Reshaping a helical minibinder against a DUF2383 domain-containing protein

The binder covered a largely helical surface of a DUF2383 domain-containing protein from Candidatus Avoscillospira. Methionines, leucines and a tryptophan made much of it greasy, while serines, aspartates and arginines supplied polar patches.

Target sequence: MQEDTLNLLADCSAGIKMALSTIDGILPGVQDHTLRQKLKDSVSTHHRIQDETLSMLQALGGSDKEPSAMAKSMSWLKTNTKMALGDDTTAAYLVADGCDMGVKSLCRSRNRYPAAQKEAKSIAEQLIDCEEKLSASMRPFL

Starting binder sequence: SSEAIIRALEAFLAFLEAASSRSKKDGDDDDDDDDDDFDAFFIEFQLRFVRILLRKLRERWSQ

The predicted pose of the binder on its target:
């Protein structure tokens, strides 16, 4: 139970960090005001879920799941996306693709850790819902 | 320059491809194989992200 809880929360935290880094890299190149607002709204939701996830990890004595290769690639991705991205259609595609993959991955993580506490499963559900909503909101801009 | 950005993305792609090979069994963390699914997803997403971005940049800059 506790090990499953910690593993599920760590996967949620990693997923949130990836989403925030991706959006932060994409956001400066977004020109459409509605698309930009949709991305900003999702960032706020991701931060709220992140705070809840990290609070629970801390209370249980756990730590984030973030290999050093992941930390390097997130920093690089953010920097180079700002320089490369040039249109809103590509931005929407990248976000939607990442959200759809994230939902699949979070569902697999939830299935892998069935003994996780209900509070951790609730966090995973909130994150899945967040990704599904973000993906749907990108579709008009494809 | 556009060539510099493309070169940096190509180098990053090579890094991600190497990390993909390592994440299956040989990462810094030698946990059970059944714990690697999320790491594999994370690397696969970045591979797809960089490949799409690189394709777009090449089309835009005729490289």
């Amino acid at each position: 139970m506790q090990e499953d809880t910690l593993n599920l929360l760590a996967d949620c935290s990693a997923g949130i960090k990836m989403a925030l880094s991706t959006i932060d890299g994409i956001l400066p190149g977004v020109q459409d005001h509605t698309l930009r607002q949709k991305l900003k709204d999702s960032v706020s939701t991701h931060h709220r879920i992140q705070d809840e996830t990290l609070s629970m990890l801390q209370a249980l004595g756990g730590s984030d799941k973030e290999p050093s290769a992941m930390a390097k690639s997130m920093s690089w991705l953010k920097t180079n996306t700002k320089m490369a991205l040039g249109d809103d259609t590509t931005a929407a595609y990248l976000v939607a693709d990442g959200c759809d993959m994230g939902v699949k991955s979070l569902c697999r993580s939830r299935n892998r850790y069935p003994a996780a506490q209900k509070e951790a499963k609730s966090i995973a559900e909130q994150l899945i819902d967040c990704e599904e909503k973000l993906s749907a909101s990108m579709r008009p801009f494809l | 320059s556009s060539e510099a950005i493309i070169r940096a993305l190509e180098a990053f792609l090579a890094f991600l491809e190497a990390a993909s090979s390592r994440s299956k069994k040989d990462g810094d963390d030698d946990d059970d194989d059944d714990d690697d699914d999320f790491d594999a997803f994370f690397i696969e997403f970045q591979l797809r992200f960089v490949r799409i971005l690189l394709r777009k940049l090449r089309e835009r800059w005729s490289q």

The 63-residue binder had two helices joined by an aspartate-rich loop. The first lay against target Trp76 and Met83, and the second ran from target Arg108 past Met18 and Met101 to Leu94. All structures and binding outcomes here were computed, and none was checked by experiment. Each candidate carried swaps in the binder and was compared with the reference, the best design up to then.

1. I5M+V50M was predicted to be affinity-neutral, so the starting design remained the reference. On the binder's first helix, Met5 lay against target Met83 as isoleucine had. On the second, Met50 reached target Trp76, which valine had only grazed, but the added contact brought no evident benefit.

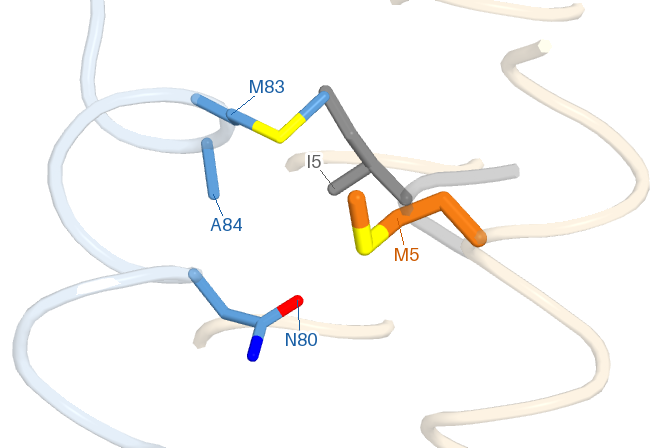
I5M beside target Asn80, Met83 and Ala84, with the old side chain in gray, the new in orange and target residues in blue. Only one of the repeated predictions is pictured each time, with dashes for its possible hydrogen bonds; the discussion ignores those that don't recur across predictions.

2. The binder was altered by D34G+D36A+F49M, and its predicted grip stayed about the same. In the loop, Gly34 gave up a salt bridge to target Arg112, while position 36 still had no steady partner. On the second helix, Met49 kept target Leu77 and Leu94 but lost Thr22, Ile26 and Thr81. A flexible hydrophobe apparently sufficed there, though the swaps were not kept.

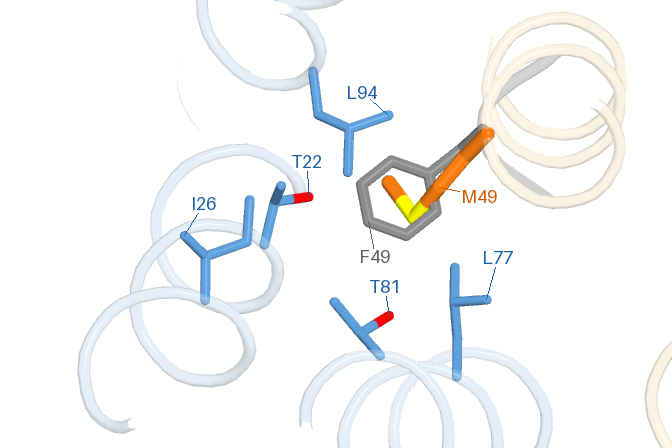
F49M among target Thr22, Ile26, Leu77, Thr81 and Leu94.

3. For A8G+F12L+D35A, the modelled interface bound much as before, and the reference stood. Binder positions 8 and 35 were marginal either way. On the first helix, Leu12 kept target Ser73 and traded Trp76 for Leu77, suggesting that a ring was dispensable in this setting.

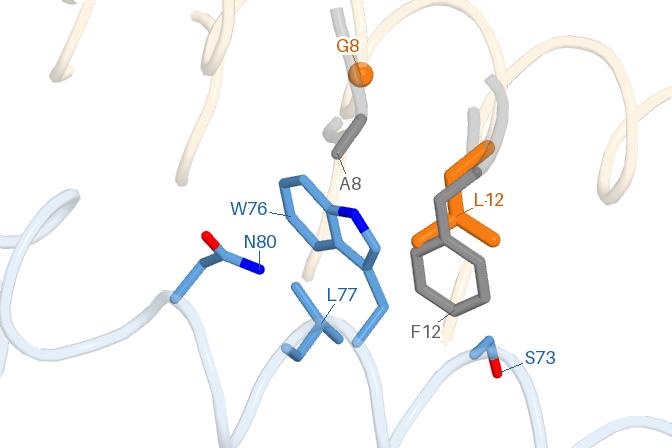
F12L and A8G near target Ser73, Trp76, Leu77 and Asn80.

4. L9F+I43F was computed to enhance affinity and became the reference. Binder Leu9 had rested on target Trp76 alone, whereas phenylalanine extended to Asn80 and Ala84. Position 43, on the second helix, had no steady contact before or after. The broader ring at 9 seemed the likelier contributor, although neither swap was tested alone.

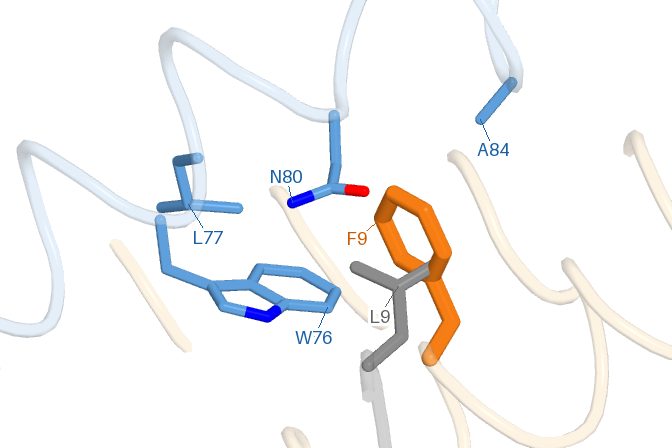
L9F beside target Trp76, Asn80 and Ala84.

5. Introducing F12V+F41V+I52F loosened the predicted grip, and the candidate was dropped. Binder Val12 kept target Trp76 but lost Ser73 and Leu77. On the second helix, Val41 only brushed target Met18, Met101 and Ser105, which phenylalanine had covered, while Phe52 added target Thr90 to Tyr93 and Leu94. The losses may have outweighed that gain.

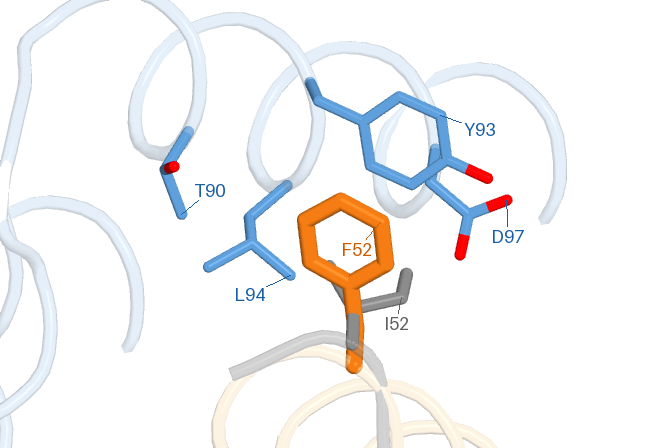
I52F beside target Thr90, Tyr93 and Leu94.

6. The I5V+F12S+L16K candidate was predicted to bind far worse and was discarded. In the reference, binder Ile5 met target Met83, Phe12 covered target Ser73, Trp76 and Leu77, and Leu16 skimmed target Ser73. No reliable pose emerged, so the new contacts were unknown. Stripping hydrophobic surface from the first helix was a plausible cause.

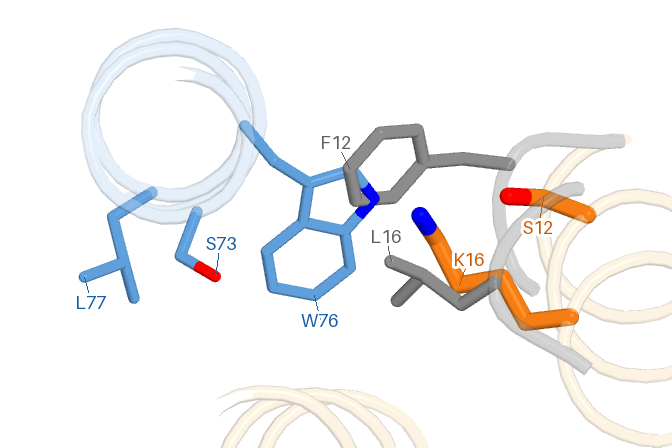
F12S and L16K with target Ser73, Trp76 and Leu77.

7. I52M+L53D was predicted to reduce affinity sharply and was not kept. Binder Ile52 had touched target Tyr93 and Leu94, and its neighbour Leu53 had sat among target Ala84, Leu85 and Leu94. The candidate could not be placed with confidence, but a carboxylate would probably be costly to bury in that nonpolar patch.

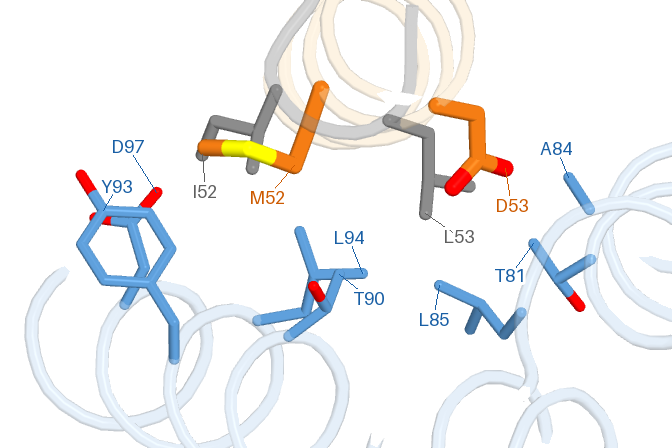
L53D and I52M with target Ala84, Leu85, Tyr93 and Leu94.

8. With F12I+F38L+E44G, the modelled grip weakened, leaving the reference unchanged. Binder Ile12 retained only target Trp76. Early in the second helix, Phe38 had spanned target Ala14, Met18, Pro67 and Met70, whereas leucine met Lys65 and Pro67. Binder Gly44 all but lost target Met101. Packing thinned at every site, so no single swap could be blamed.

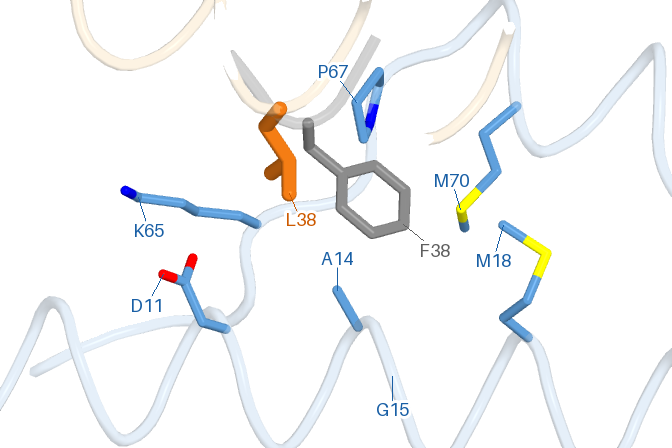
F38L near target Ala14, Met18, Lys65, Pro67 and Met70.

9. For F41D, the interface was predicted to bind far better, and this became the reference. Binder Phe41 had lain against target Met18, Met101 and Ser105. Aspartate instead formed a hydrogen bond to target Ser105 and a salt bridge to Arg108. The gain belonged to this lone swap, presumably because a carboxylate suited the hydroxyl and positive charge beside the methionine patch. The earlier valine had removed the ring without supplying those bonds.

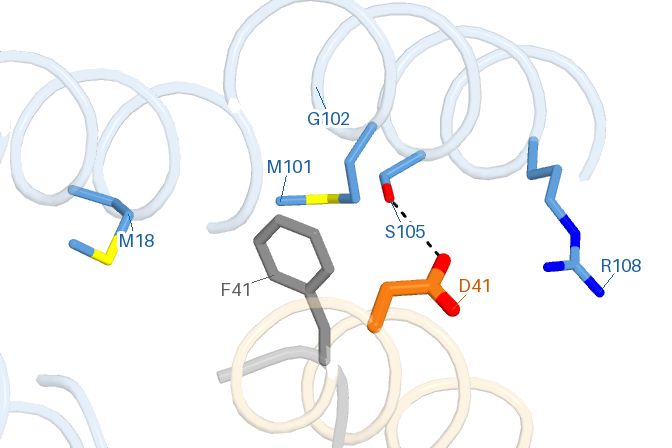
F41D among target Met18, Met101, Ser105 and Arg108.

10. D34W+F38H+R48Y came out as affinity-reducing in the prediction and was set aside. Binder position 34 left its salt bridge with target Arg112 to rest on Ala14, Glu66, Pro67 and Met70. Binder His38 only grazed target Asp11, where phenylalanine had engaged Asp11 and Ser105. On the second helix, Tyr48 replaced a salt bridge to target Asp97 with a hydrogen bond and packing. The tryptophan's new contacts apparently could not offset these changes.

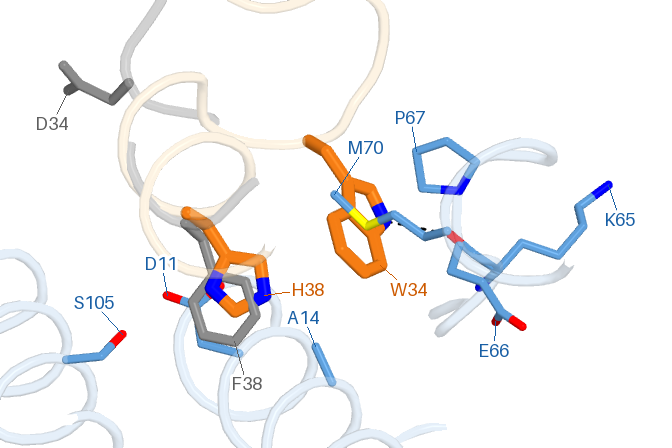
D34W and F38H near target Asp11, Ala14, Pro67 and Met70, with the old binder laid onto the new pose.

11. The binder was changed by F9H+Q46N+L53I, and its expected grip loosened greatly, so the reference held. Its His9 kept target Trp76 and Asn80 but lost Ala84. Midway along the second helix, the shorter Asn46 lost the hydrogen bond to target Ser73 and close contact with Met18 and Leu77. Binder Ile53 kept target Ala84 and Leu85 but lost Thr81 and Leu94, hinting that shape mattered as well as greasiness.

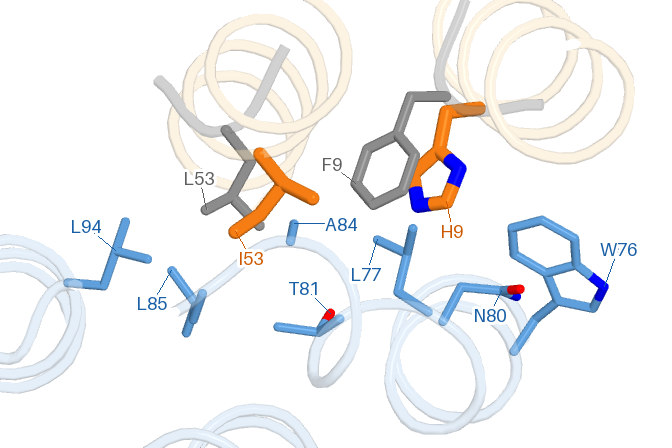
L53I and F9H near target Trp76, Asn80, Ala84, Leu85 and Leu94.

12. For F43L+F45Y+F49K, computed binding was far worse, and nothing was retained. Binder position 43 lost the contacts it had by now made with target Ala69 and Met70. Binder Tyr45 and Lys49 both hydrogen-bonded to target Thr22. The tyrosine stayed on target Met18, Gly98 and Met101, but the lysine abandoned Ile26, Leu77 and Thr81. The new bonds probably could not repay the burial of polar groups in this hydrophobic centre.

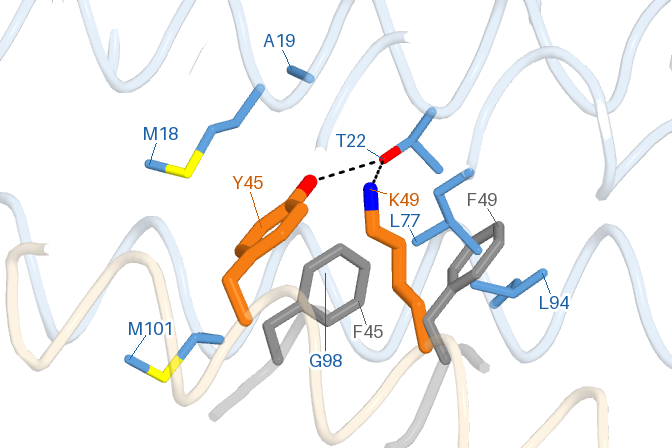
F45Y and F49K among target Met18, Thr22, Leu77, Leu94 and Met101.

13. F12L+F49I was predicted to lower affinity greatly and was dropped. Binder Phe12 had covered target Ser73 and Trp76, and binder Phe49 had reached target Thr22, Ile26, Leu77, Thr81 and Leu94. There was no trustworthy new pose to inspect. Since Leu12 and Met49 had each been tolerated in the binder, suspicion fell on the beta-branched isoleucine, although those candidates came from a different reference.

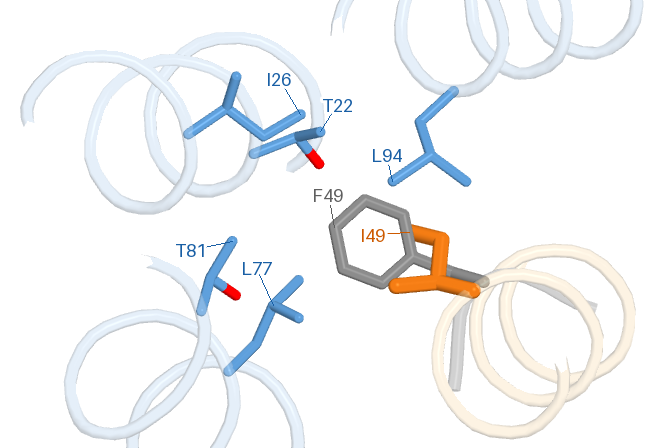
F49I with target Thr22, Ile26, Leu77, Thr81 and Leu94.

14. After F9L+F15Y, the modelled grip was much looser, and the reference stayed. Back as leucine, binder position 9 lost target Trp76 and scarcely reached Asn80 and Ala84. Further along the first helix, position 15 shifted from target Ala69 and Lys72 to Ser73. This fitted a preference for phenylalanine at 9, though the tyrosine could have contributed.

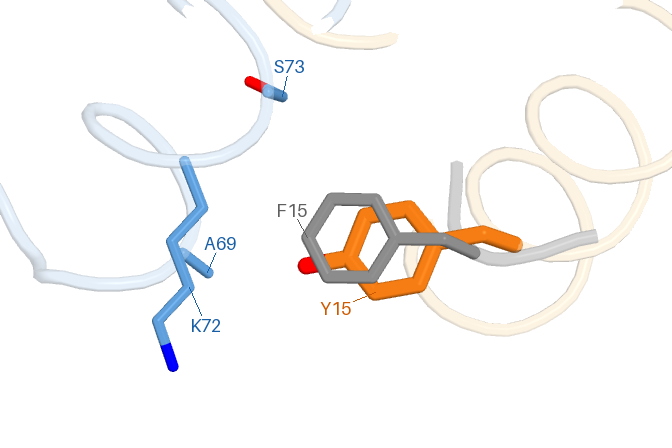
F15Y beside target Ala69, Lys72 and Ser73.

15. The F15M+D34E+D36Q candidate was predicted to bind about as well as the reference and was not adopted. Binder Met15 let go of target Ala69 and Lys72. In the loop, Glu34 exchanged the salt bridge to target Arg112 for a backbone hydrogen bond, and position 36 remained unengaged. The lost contacts therefore looked dispensable.

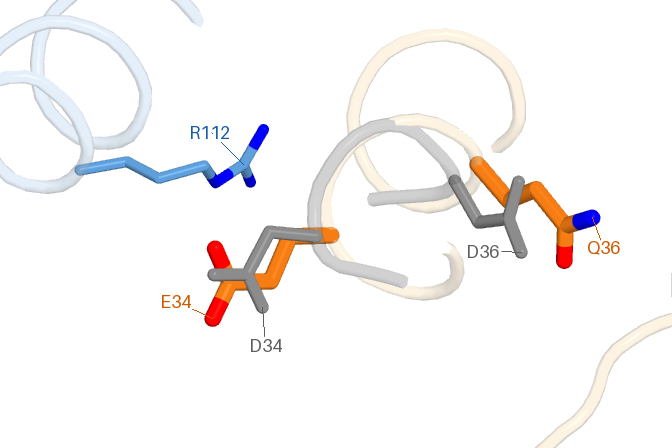
D34E and D36Q near target Arg112.

16. A8Q+D36Y+Q46T was computed to be affinity-neutral, leaving the reference in place. Binder Gln8, formerly a marginal alanine, hydrogen-bonded to target Asn80, and the idle loop position 36 now engaged target Ser105, Arg108, Ser109 and Arg112. Binder Thr46 kept target Leu77 but lost Met18 and the Ser73 hydrogen bond. Gains and losses may have cancelled, or each may have mattered little.

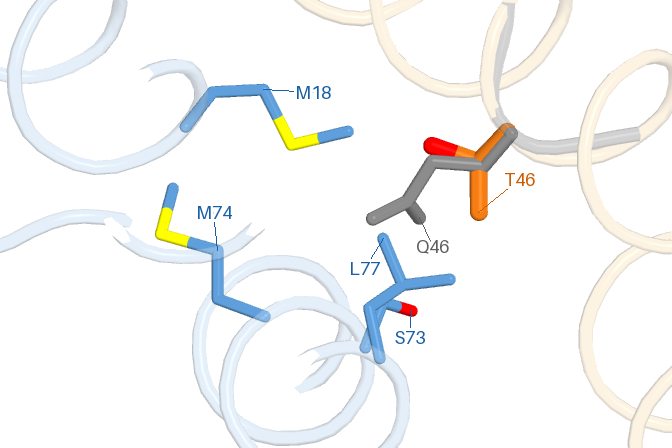
Q46T among target Met18, Ser73, Met74 and Leu77.

17. The binder was altered by D34G+D39Q+F42Q, and its predicted grip tightened, making this the reference. On the second helix, Gln42 kept target Met18 and Met70, lost Met74, and met Ala14, hydrogen-bonding to its backbone. Binder Gln39 moved from target Met70 to Pro67, and binder Gly34 largely released target Arg112. The binder's unchanged Phe38 gained target Ala14, Gly15 and Leu106. Glutamine at 42 plausibly helped by combining packing with a polar anchor, but its share was not isolated.

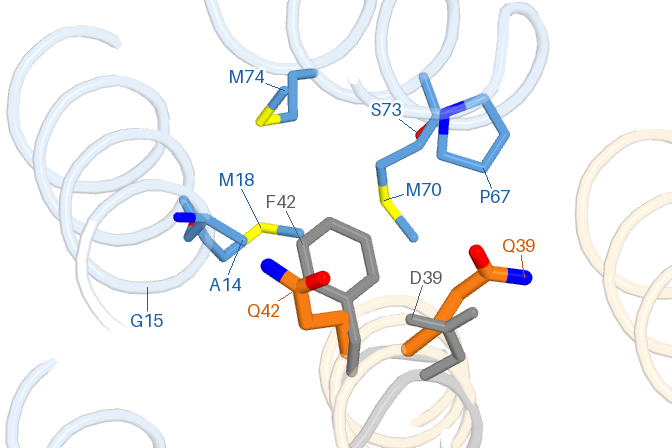
F42Q and D39Q near target Ala14, Met18, Pro67 and Met70.

18. For D37F, the modelled interface bound about the same, and the swap was not kept. At the start of the second helix, phenylalanine replaced a salt bridge to target Arg108 with packing against Arg108, Ser109 and Arg112, apparently an even trade.

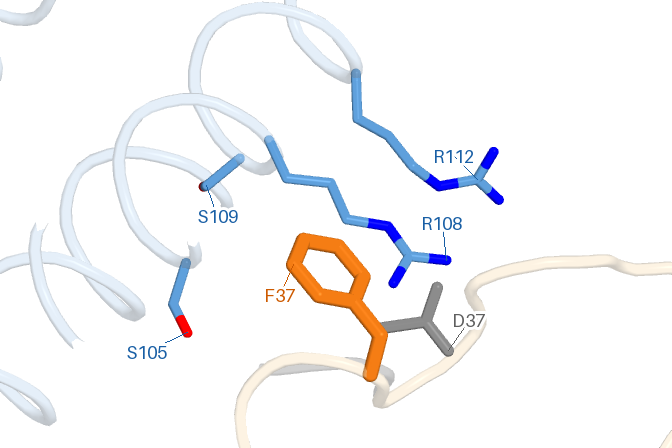
D37F beside target Arg108, Ser109 and Arg112.

The best design was candidate 17, carrying L9F+D34G+D39Q+F41D+F42Q+I43F. It was predicted to bind far better than the start, with a confidently modelled interface.

Final binder sequence: SSEAIIRAFEAFLAFLEAASSRSKKDGDDDDDDGDDDFQADQFEFQLRFVRILLRKLRERWSQ

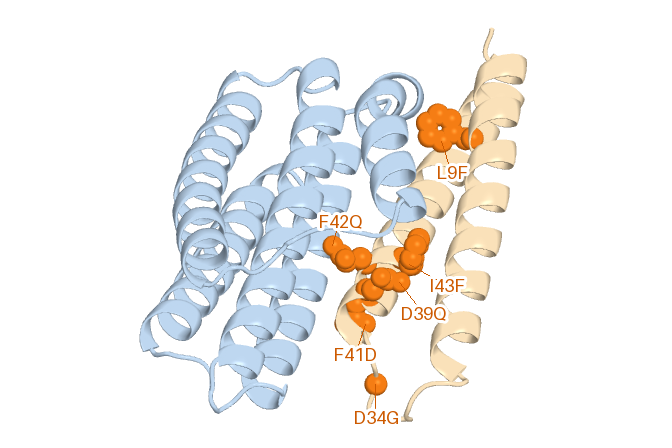
The final complex, with the target in pale blue, the binder in pale orange and side chains that differ from the start as orange spheres.

For this target, the predictions favored a hydrophobic centre with well-matched polar groups beside it. The centre comprised binder Phe45 on target Met18 and Met101, binder Phe49 (or methionine) on target Leu77 and Leu94, and binder Leu53 on target Ala84 and Leu85. The first helix did best with Phe9 and Phe12 over target Trp76, and the second with Phe38 near target Ala14. The clearest polar preference was binder Asp41 facing target Ser105 and Arg108, with less direct support for binder Gln42 at the backbone of target Ala14.

The changes to avoid, all inferred from combined swaps, were charged or beta-branched residues at binder positions 49 and 53, smaller side chains at 9 and 38, and serine, valine or isoleucine at 12. Extra contacts from the binder's loop brought no predicted gain in the combinations tried.